# Swapping side chains on a nanobody against a Theileria proteasome regulatory protein

A lone tyrosine is the only aromatic residue in this site on a proteasome regulatory protein from Theileria orientalis. Around it lies a mostly helical surface of leucines, alanines and many charged side chains.

Target, possibly a single domain: MAEILELDKKRKNIELEMEALIDYLHSDECKNVGLKGALVDNEEFPRDDIDIYAVRKARGRVTCLKNDYDKLTEEIERKLHELHSEYRKNNAV

Starting nanobody: QVQLAESGGGLVQAGGSLRLSCAASGRTDSIGAMGWFRQAPGKERDFVAGILVESSETYYADSVKGRFTITRDNYKNTLYLQMDSLKPEDTAVYYCKGYPVDPDTDEPVSVWGQGTLVTVSS

Backbone model:
């Protein structure tokens, strides 16, 4: 149980980091480009009204954090299954 | 609950420096990120700098790169913004923002400080 709580703390921290990065990506500084907005203008030149390096860095970080979140979710689910299986054995009639 | 208190604002001449502080208090053990935002007269509050607590990865607005430095003292739960080569365009109310977990709902929330005024004269 304590191990599951520690994994959940890590997962919560990932959510907080993602929220901050998404806030940055939707700021006026980034022209509200977000996770999906175009990084090129209508003539397919790189935009010069935002820092495309910082935007790509933030987007990449969100992807890594999302993958880490999913891995932690899978581990938590596995440990909960193990705990429930042990409980059922001890209380089987 | 997390409370944020900014300090260090004031009047400074162009080319000068200031260091802003943001002290975090309350239940600070689950803050995942912190940042600085500013609101110039007649404008919306906008991003200045941010830091991810776990990785120490930093992000800066283009207009402040090379002049401002965000740092965090994990021991004191204090966020800093070192502002060098200040310009009149940097005049704004500067706000600290935190990204903690709400201890009652276990949900991500954000919290703002009350702001500290920075005035840069030419």
């Amino acid at each position: 149980m304590a191990e599951i709580l520690e994994l959940d703390k890590k997962r919560k921290n990932i959510e907080l980091e993602m929220e901050a990065l998404i806030d940055y990506l939707h700021s006026d500084e980034c022209k509200n480009v977000g996770l999906k907005g175009a990084l090129v203008d209508n003539e397919e030149f790189p935009r010069d009204d935002i820092d495309i390096y910082a935007v790509r860095k933030a987007r990449g970080r969100v992807t890594c954090l999302k993958n880490d979140y999913d891995k932690l979710t899978e581990e938590i689910e596995r440990k909960l299954h193990e705990l429930h299986s042990e409980y059922r054995k001890n209380n089987a009639v | 609950q997390v409370q944020l208190a900014e300090s260090g604002g004031g009047l400074v001449q162009a080319g000068g420096s200031l260091r802003l502080s943001c002290a975090a208090s309350g239940r600070t053990d689950s803050i995942g990120a912190m940042g600085w935002f500013r609101q110039a007269p007649g404008k919306e509050r906008d991003f200045v700098a941010g830091i991810l607590v776990e990785s120490s990865e930093t992000y800066y607005a283009d207009s402040v790169k090379g002049r401002f430095t965000i740092t965090r003292d994990n021991y004191k739960n204090t966020l800093y913004l070192q502002m060098d080569s200040l310009k009149p365009e940097d005049t704004a109310v500067y706000y600290c923002k935190g990204y903690p977990v709400d201890p009652d709902t276990d949900e991500p929330v954000s919290v703002w400080g009350q702001g500290t005024l920075v005035t840069v004269s030419s």

All structures and binding outcomes here come from a prediction model rather than experiments. Numbering is sequential along each chain, not an antibody scheme.

Initially, the nanobody's CDR3 lies along the target helix from Lys12 to Asp23, while CDR2 and the framework meet target Tyr24 and its surroundings. Every swap is in the nanobody, and each candidate is built from and compared with the reference, the best design so far.

## M34L and P108S

Met34 in CDR1 makes no steady contact, while Pro108 in CDR3 rests on target Glu15 and Leu16. The pair is expected to hurt badly, leaving no reliable pose. Serine may sacrifice proline's rigidity and nonpolar contact, but either swap could be responsible.

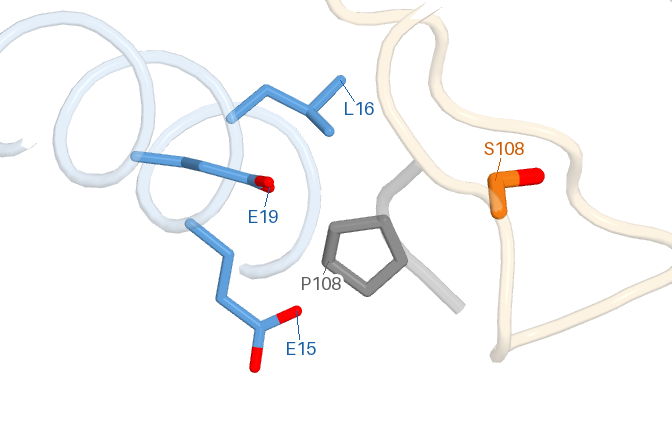
P108S laid onto the earlier pose by target Glu15, Leu16 and Glu19, with the old side chain gray, the new orange and target residues blue. In every panel, a dashed line is a polar contact in that particular model; the text goes by what most predictions agree on, which may be fewer bonds.

## Y99G and P100Y

In CDR3, Tyr99 lies against target Glu19, Ala20 and Asp23, hydrogen bonding to the last, while Pro100 only grazes Leu16. This candidate is more likely to bind, by the model, and becomes the reference.

Both new residues merely brush target Leu16. Framework Phe37 and Phe47 gain contact with target Asp23, while CDR2 loses some with target Leu21 and Lys57. The loop may settle differently, though this comparison cannot credit either swap alone.

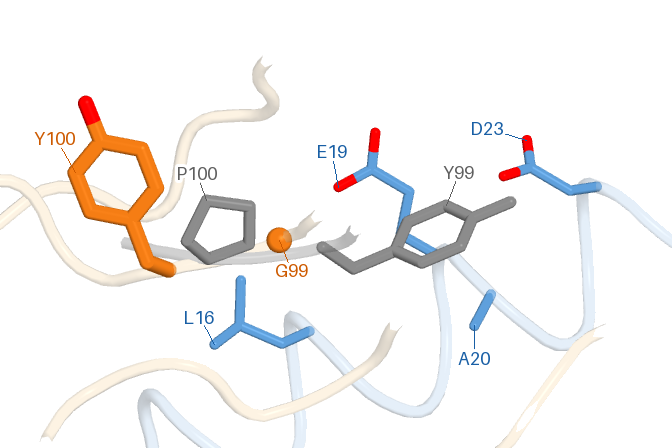
Y99G and P100Y beside target Leu16, Glu19, Ala20 and Asp23.

## P108H

Pro108 still sits on target Glu15 and Leu16. Histidine here is predicted to impair binding sharply. It keeps both contacts and hydrogen bonds to Glu15, but the nanobody loses Lys97's salt bridge to target Glu19 and Asp106's backbone hydrogen bond to target Lys12. Proline's ring may hold CDR3 in a useful shape.

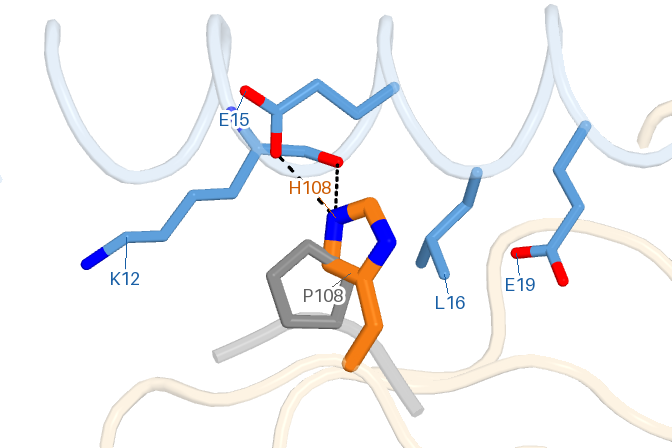
P108H with target Lys12, Glu15, Leu16 and Glu19.

## G32Y and S110I

Gly32 in CDR1 skims target Asn13, Leu16 and Glu17, and Ser110 in CDR3 skims Glu19. By the model, binding becomes far less likely, with no dependable placement. Either larger side chain could crowd the helix.

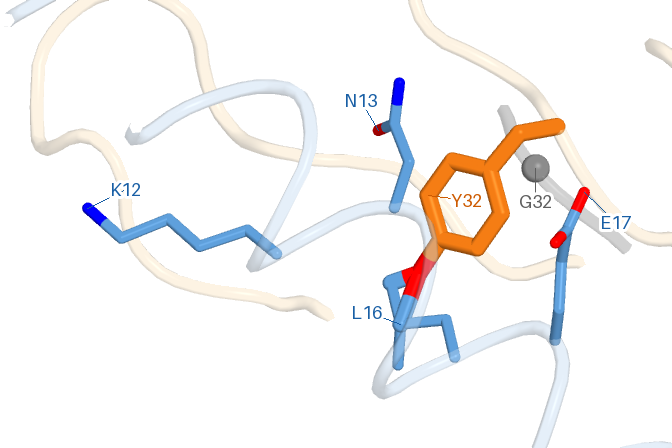
G32Y near target Lys12, Asn13, Leu16 and Glu17.

## L52Y

Leu52 in CDR2 leans on target Glu17. Tyrosine is expected to hurt severely, and the model cannot place the nanobody with confidence. The space may be too tight for a ring.

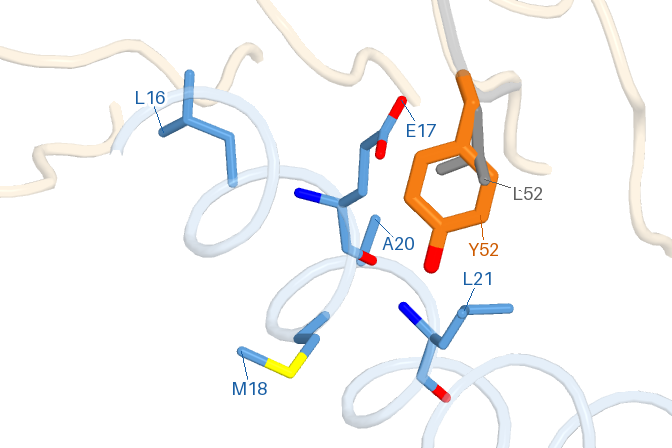
L52Y overlaid on the earlier pose, with target Leu16, Glu17, Met18, Ala20 and Leu21.

## D106Y and P108Y

Asp106 in CDR3 makes a salt bridge and a backbone hydrogen bond with target Lys12, close to the like charge of Asp8. Pro108 covers target Glu15 and Leu16. Together, the tyrosines are predicted to impair binding greatly, and no convincing complex emerges. Losing the proline could suffice, given P108H, but the effects are not separated.

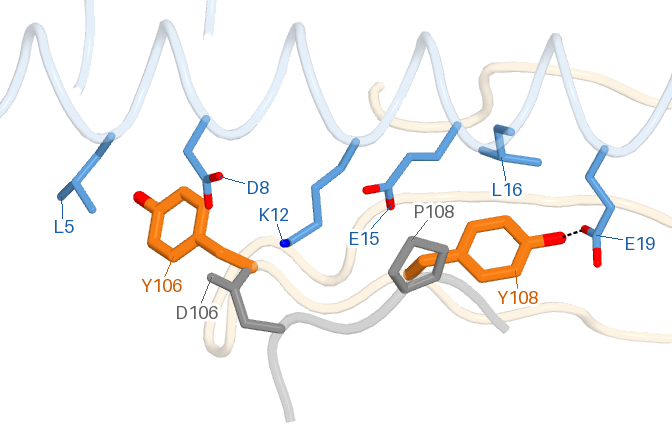
D106Y and P108Y among target Leu5, Asp8, Lys12, Glu15, Leu16 and Glu19.

## Y100P

Tyr100 has only a glancing contact with target Leu16. Restoring proline makes the nanobody much less likely to bind, by the model, and the pose becomes uncertain. This candidate is the starting design plus Y99G alone, so the earlier gain apparently needs P100Y. Proline may restrict the backbone unfavorably here.

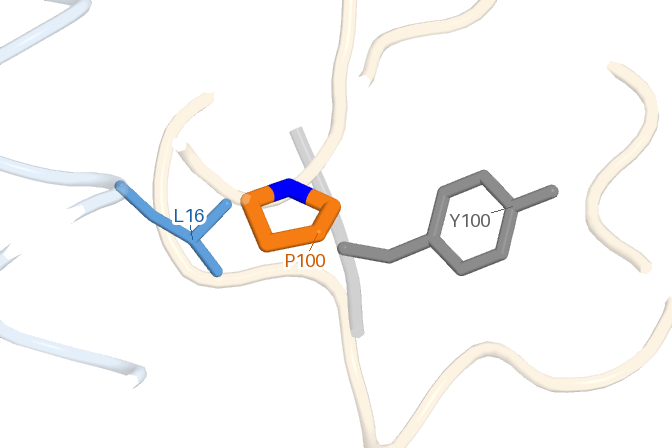
Y100P superimposed on the earlier pose beside target Leu16.

## A33W

Ala33 in CDR1 lightly touches target Leu16 and Ala20. A large loss in predicted binding follows the swap, with no trustworthy pose. Tryptophan probably needs more room than the helix leaves.

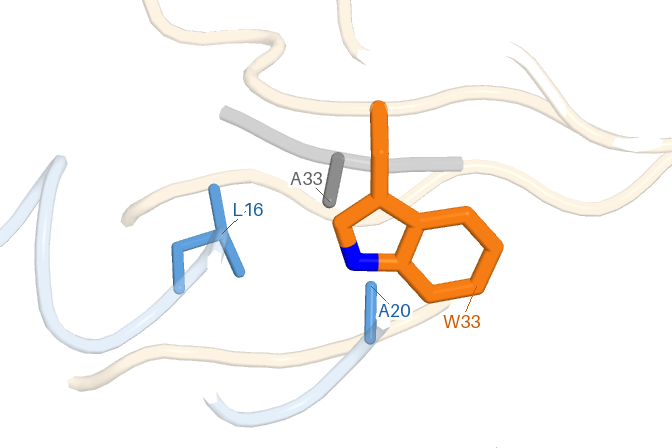
A33W facing target Leu16 and Ala20.

## Y59R and G99Q

Tyr59 in CDR2 nestles against target Leu21 and Tyr24, while Gly99 grazes Leu16. These swaps are expected to hurt considerably, and the model finds no settled arrangement. Arginine may suit that hydrophobic patch poorly, especially near target Lys57 and Arg61, but glutamine's share is unknown.

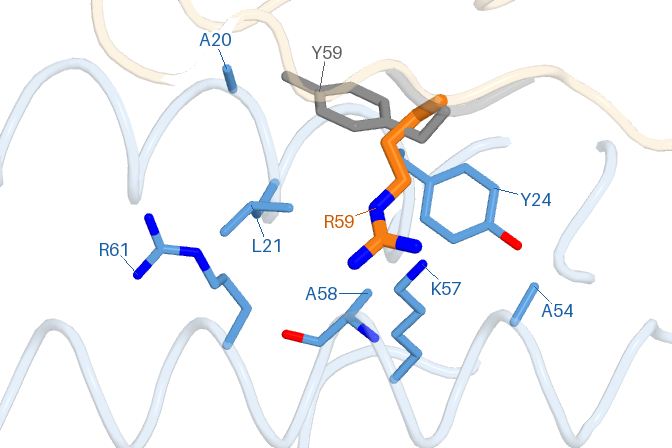
Y59R laid onto the earlier pose, with target Leu21, Tyr24, Lys57 and Arg61.

## K97R and V101I

In CDR3, Lys97 forms salt bridges with target Glu19 and Asp23, and Val101 presses on Lys12. The combination is predicted to impair binding heavily, leaving no credible pose. Both swaps preserve chemical character while adding size, so fit may be the problem at either position.

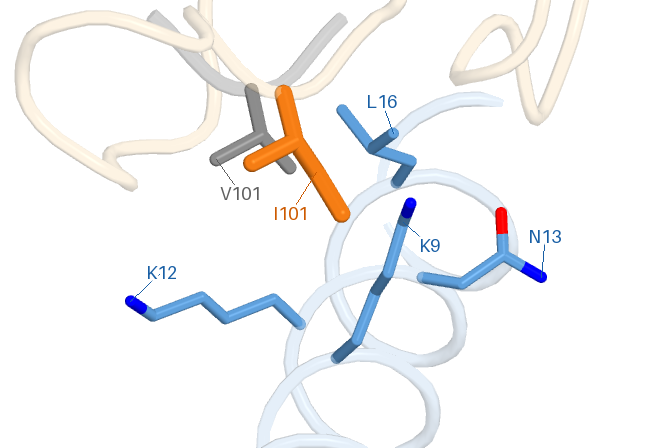
V101I near target Lys9, Lys12, Asn13 and Leu16.

## A33G and Y100R

Ala33 brushes target Leu16 and Ala20, and Tyr100 brushes Leu16. Predicted binding is essentially unchanged, so the reference stays.

Both replacements touch the target only lightly. Elsewhere, Ile31 reaches target Leu16, Gly32 makes a backbone hydrogen bond to target Asn13, and Leu52 regains target Leu21. Position 100 may not need an aromatic ring, although the swaps could offset each other.

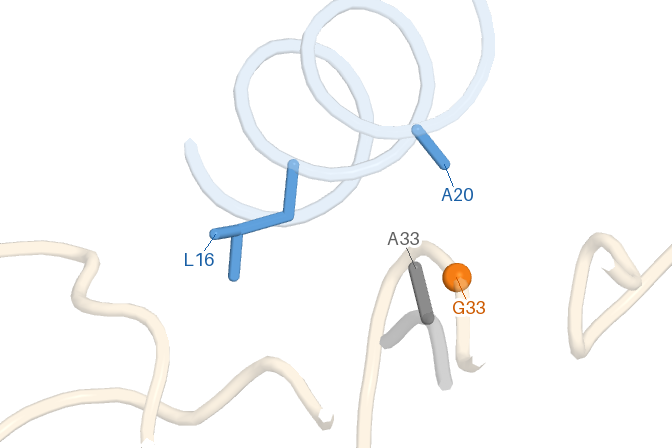
A33G beside target Leu16 and Ala20.

## L52F

Leu52 rests against target Glu17. With phenylalanine, the model rates binding far less likely and gives no reliable pose. Since tyrosine fares similarly, the ring's bulk or shape seems a likelier problem than the hydroxyl.

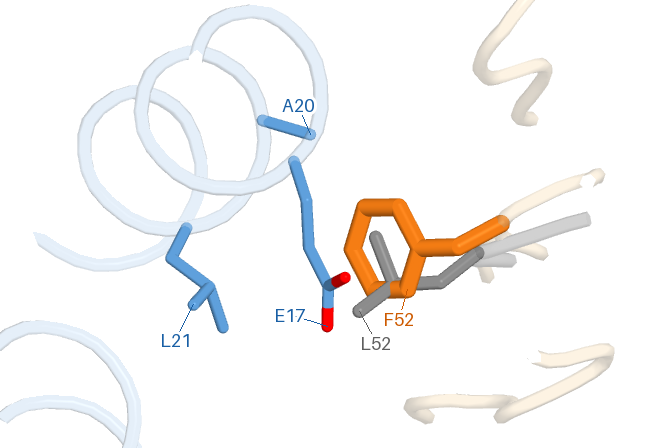
L52F with target Glu17, Ala20 and Leu21.

## G99Y

Gly99 makes only a faint contact with target Leu16. Bringing tyrosine back is expected to help, and this candidate becomes the reference, retaining Tyr100.

Tyr99 spreads across target Leu16, Glu19, Ala20 and Asp23 and hydrogen bonds to Asp23, while Tyr59 regains target Lys57. A ring with a polar tip plausibly suits this mixed surface, outweighing the loss of Phe47's contact with target Asp23 and Lys97's salt bridge to target Glu19.

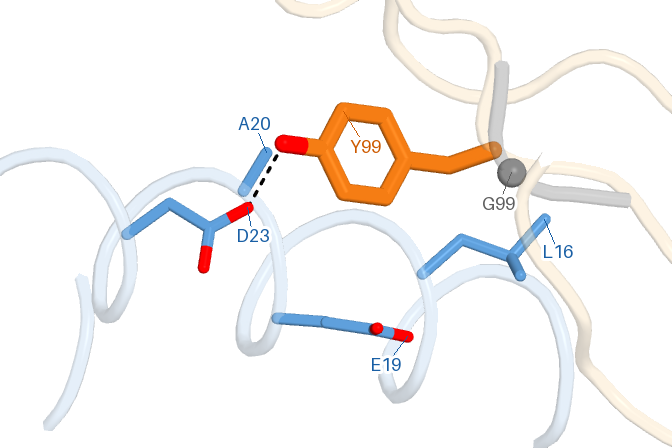
G99Y with target Leu16, Glu19, Ala20 and Asp23.

## Y59D

Tyr59 now contacts target Leu21, Tyr24, Lys57 and Ala58. Aspartate is predicted to impair binding drastically, with no confident placement. Despite the positive charges nearby, a short acid probably cannot replace the ring's nonpolar packing.

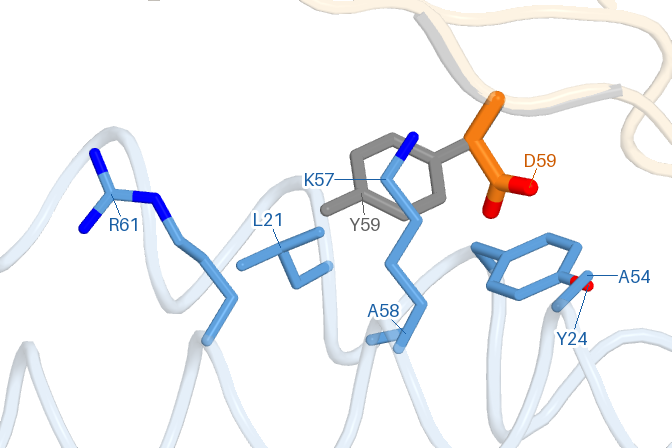
Y59D overlaid on the earlier pose, with target Leu21, Tyr24, Lys57 and Ala58.

## G32D

Gly32 skims target Asn13, Leu16 and Glu17. This swap is expected to hurt substantially.

Asp32 packs against target Asn13 and Leu16, and several contacts return elsewhere, but Asp106 loses its salt bridge to target Lys12 and the nanobody's Glu57 stops packing on target Arg61. The contacts give no clear explanation. Crowding, or an acid near target Glu17, may be costly.

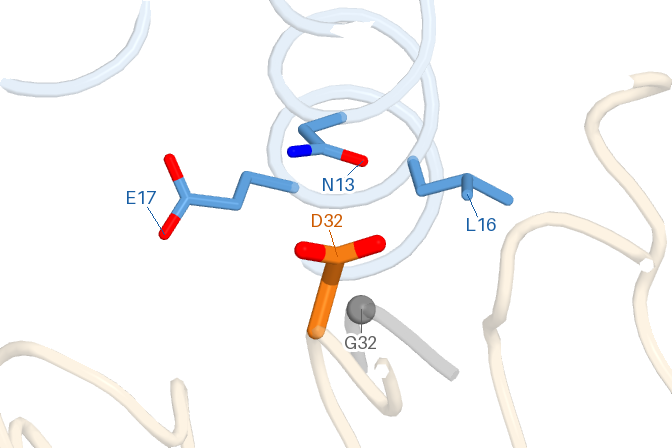
G32D beside target Asn13, Leu16 and Glu17.

## Y59N

Tyr59 spans target Leu21, Tyr24, Lys57 and Ala58. With asparagine, binding is much less likely, by the model, and only the Tyr24 contact survives. Since this replacement is neutral, lost packing probably explains much of the aspartate result too.

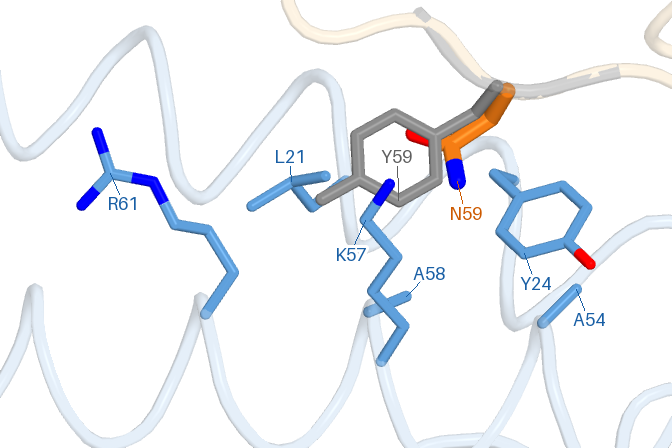
Y59N with target Leu21, Tyr24, Lys57 and Ala58.

## D106S

Asp106 packs on target Lys12, forms a salt bridge and a backbone hydrogen bond with it, and sits near Asp8. Serine makes no appreciable predicted difference, and the reference stands. Only the backbone hydrogen bond remains, so relief from Asp8's repulsion may balance the lost attraction.

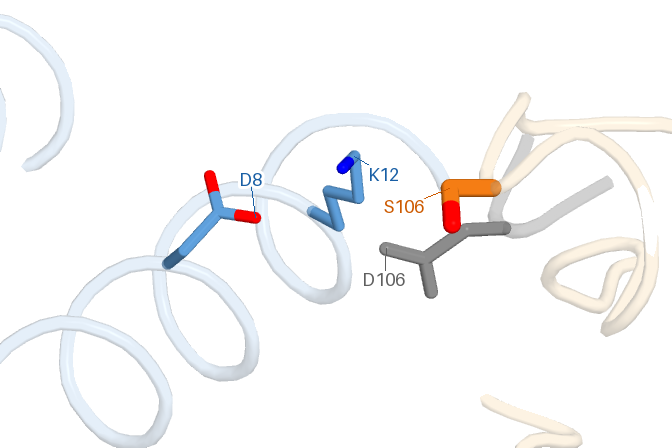
D106S with target Asp8 and Lys12.

## The final design

The best design overall is the G99Y candidate: QVQLAESGGGLVQAGGSLRLSCAASGRTDSIGAMGWFRQAPGKERDFVAGILVESSETYYADSVKGRFTITRDNYKNTLYLQMDSLKPEDTAVYYCKGYYVDPDTDEPVSVWGQGTLVTVSS

Its only net change is P100Y, yet it is predicted to bind far better than the start, with a confidently modelled interface. Tyr100's slight contact hardly explains that, so freeing the loop from proline is a plausible reason.

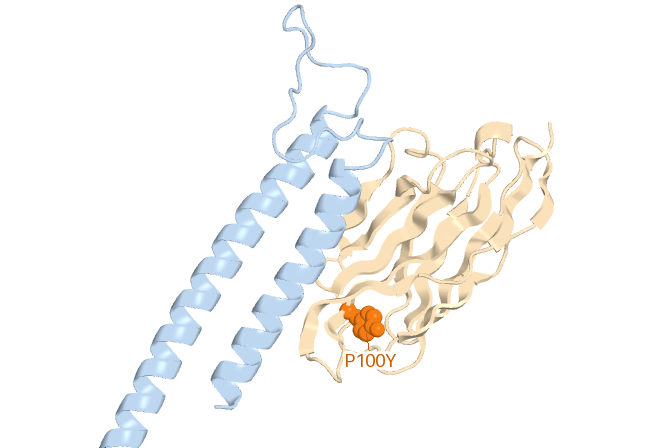
The final complex, target pale blue and nanobody pale orange, with the P100Y side chain as orange spheres.

## What this target wants

The predictions favor two tyrosines on the binder: Tyr59 against the patch around target Leu21 and Tyr24, and Tyr99 reaching from target Leu16 to Asp23. They also favor proline at 108 and leucine at 52, while position 100 does better with tyrosine than proline.

Supporting salt bridges join binder Lys97 to target Asp23, Glu57 to target Arg61 and Lys65 to target Asp51, and framework Phe47 rests on target Tyr24, though none is tested alone. The charge at binder position 106 appears dispensable.

By the model, the things to avoid are larger side chains at binder positions 32 and 33, aromatic rings at 52 and short polar residues at 59. A new contact does not guarantee better predicted binding, as His108 and Asp32 show.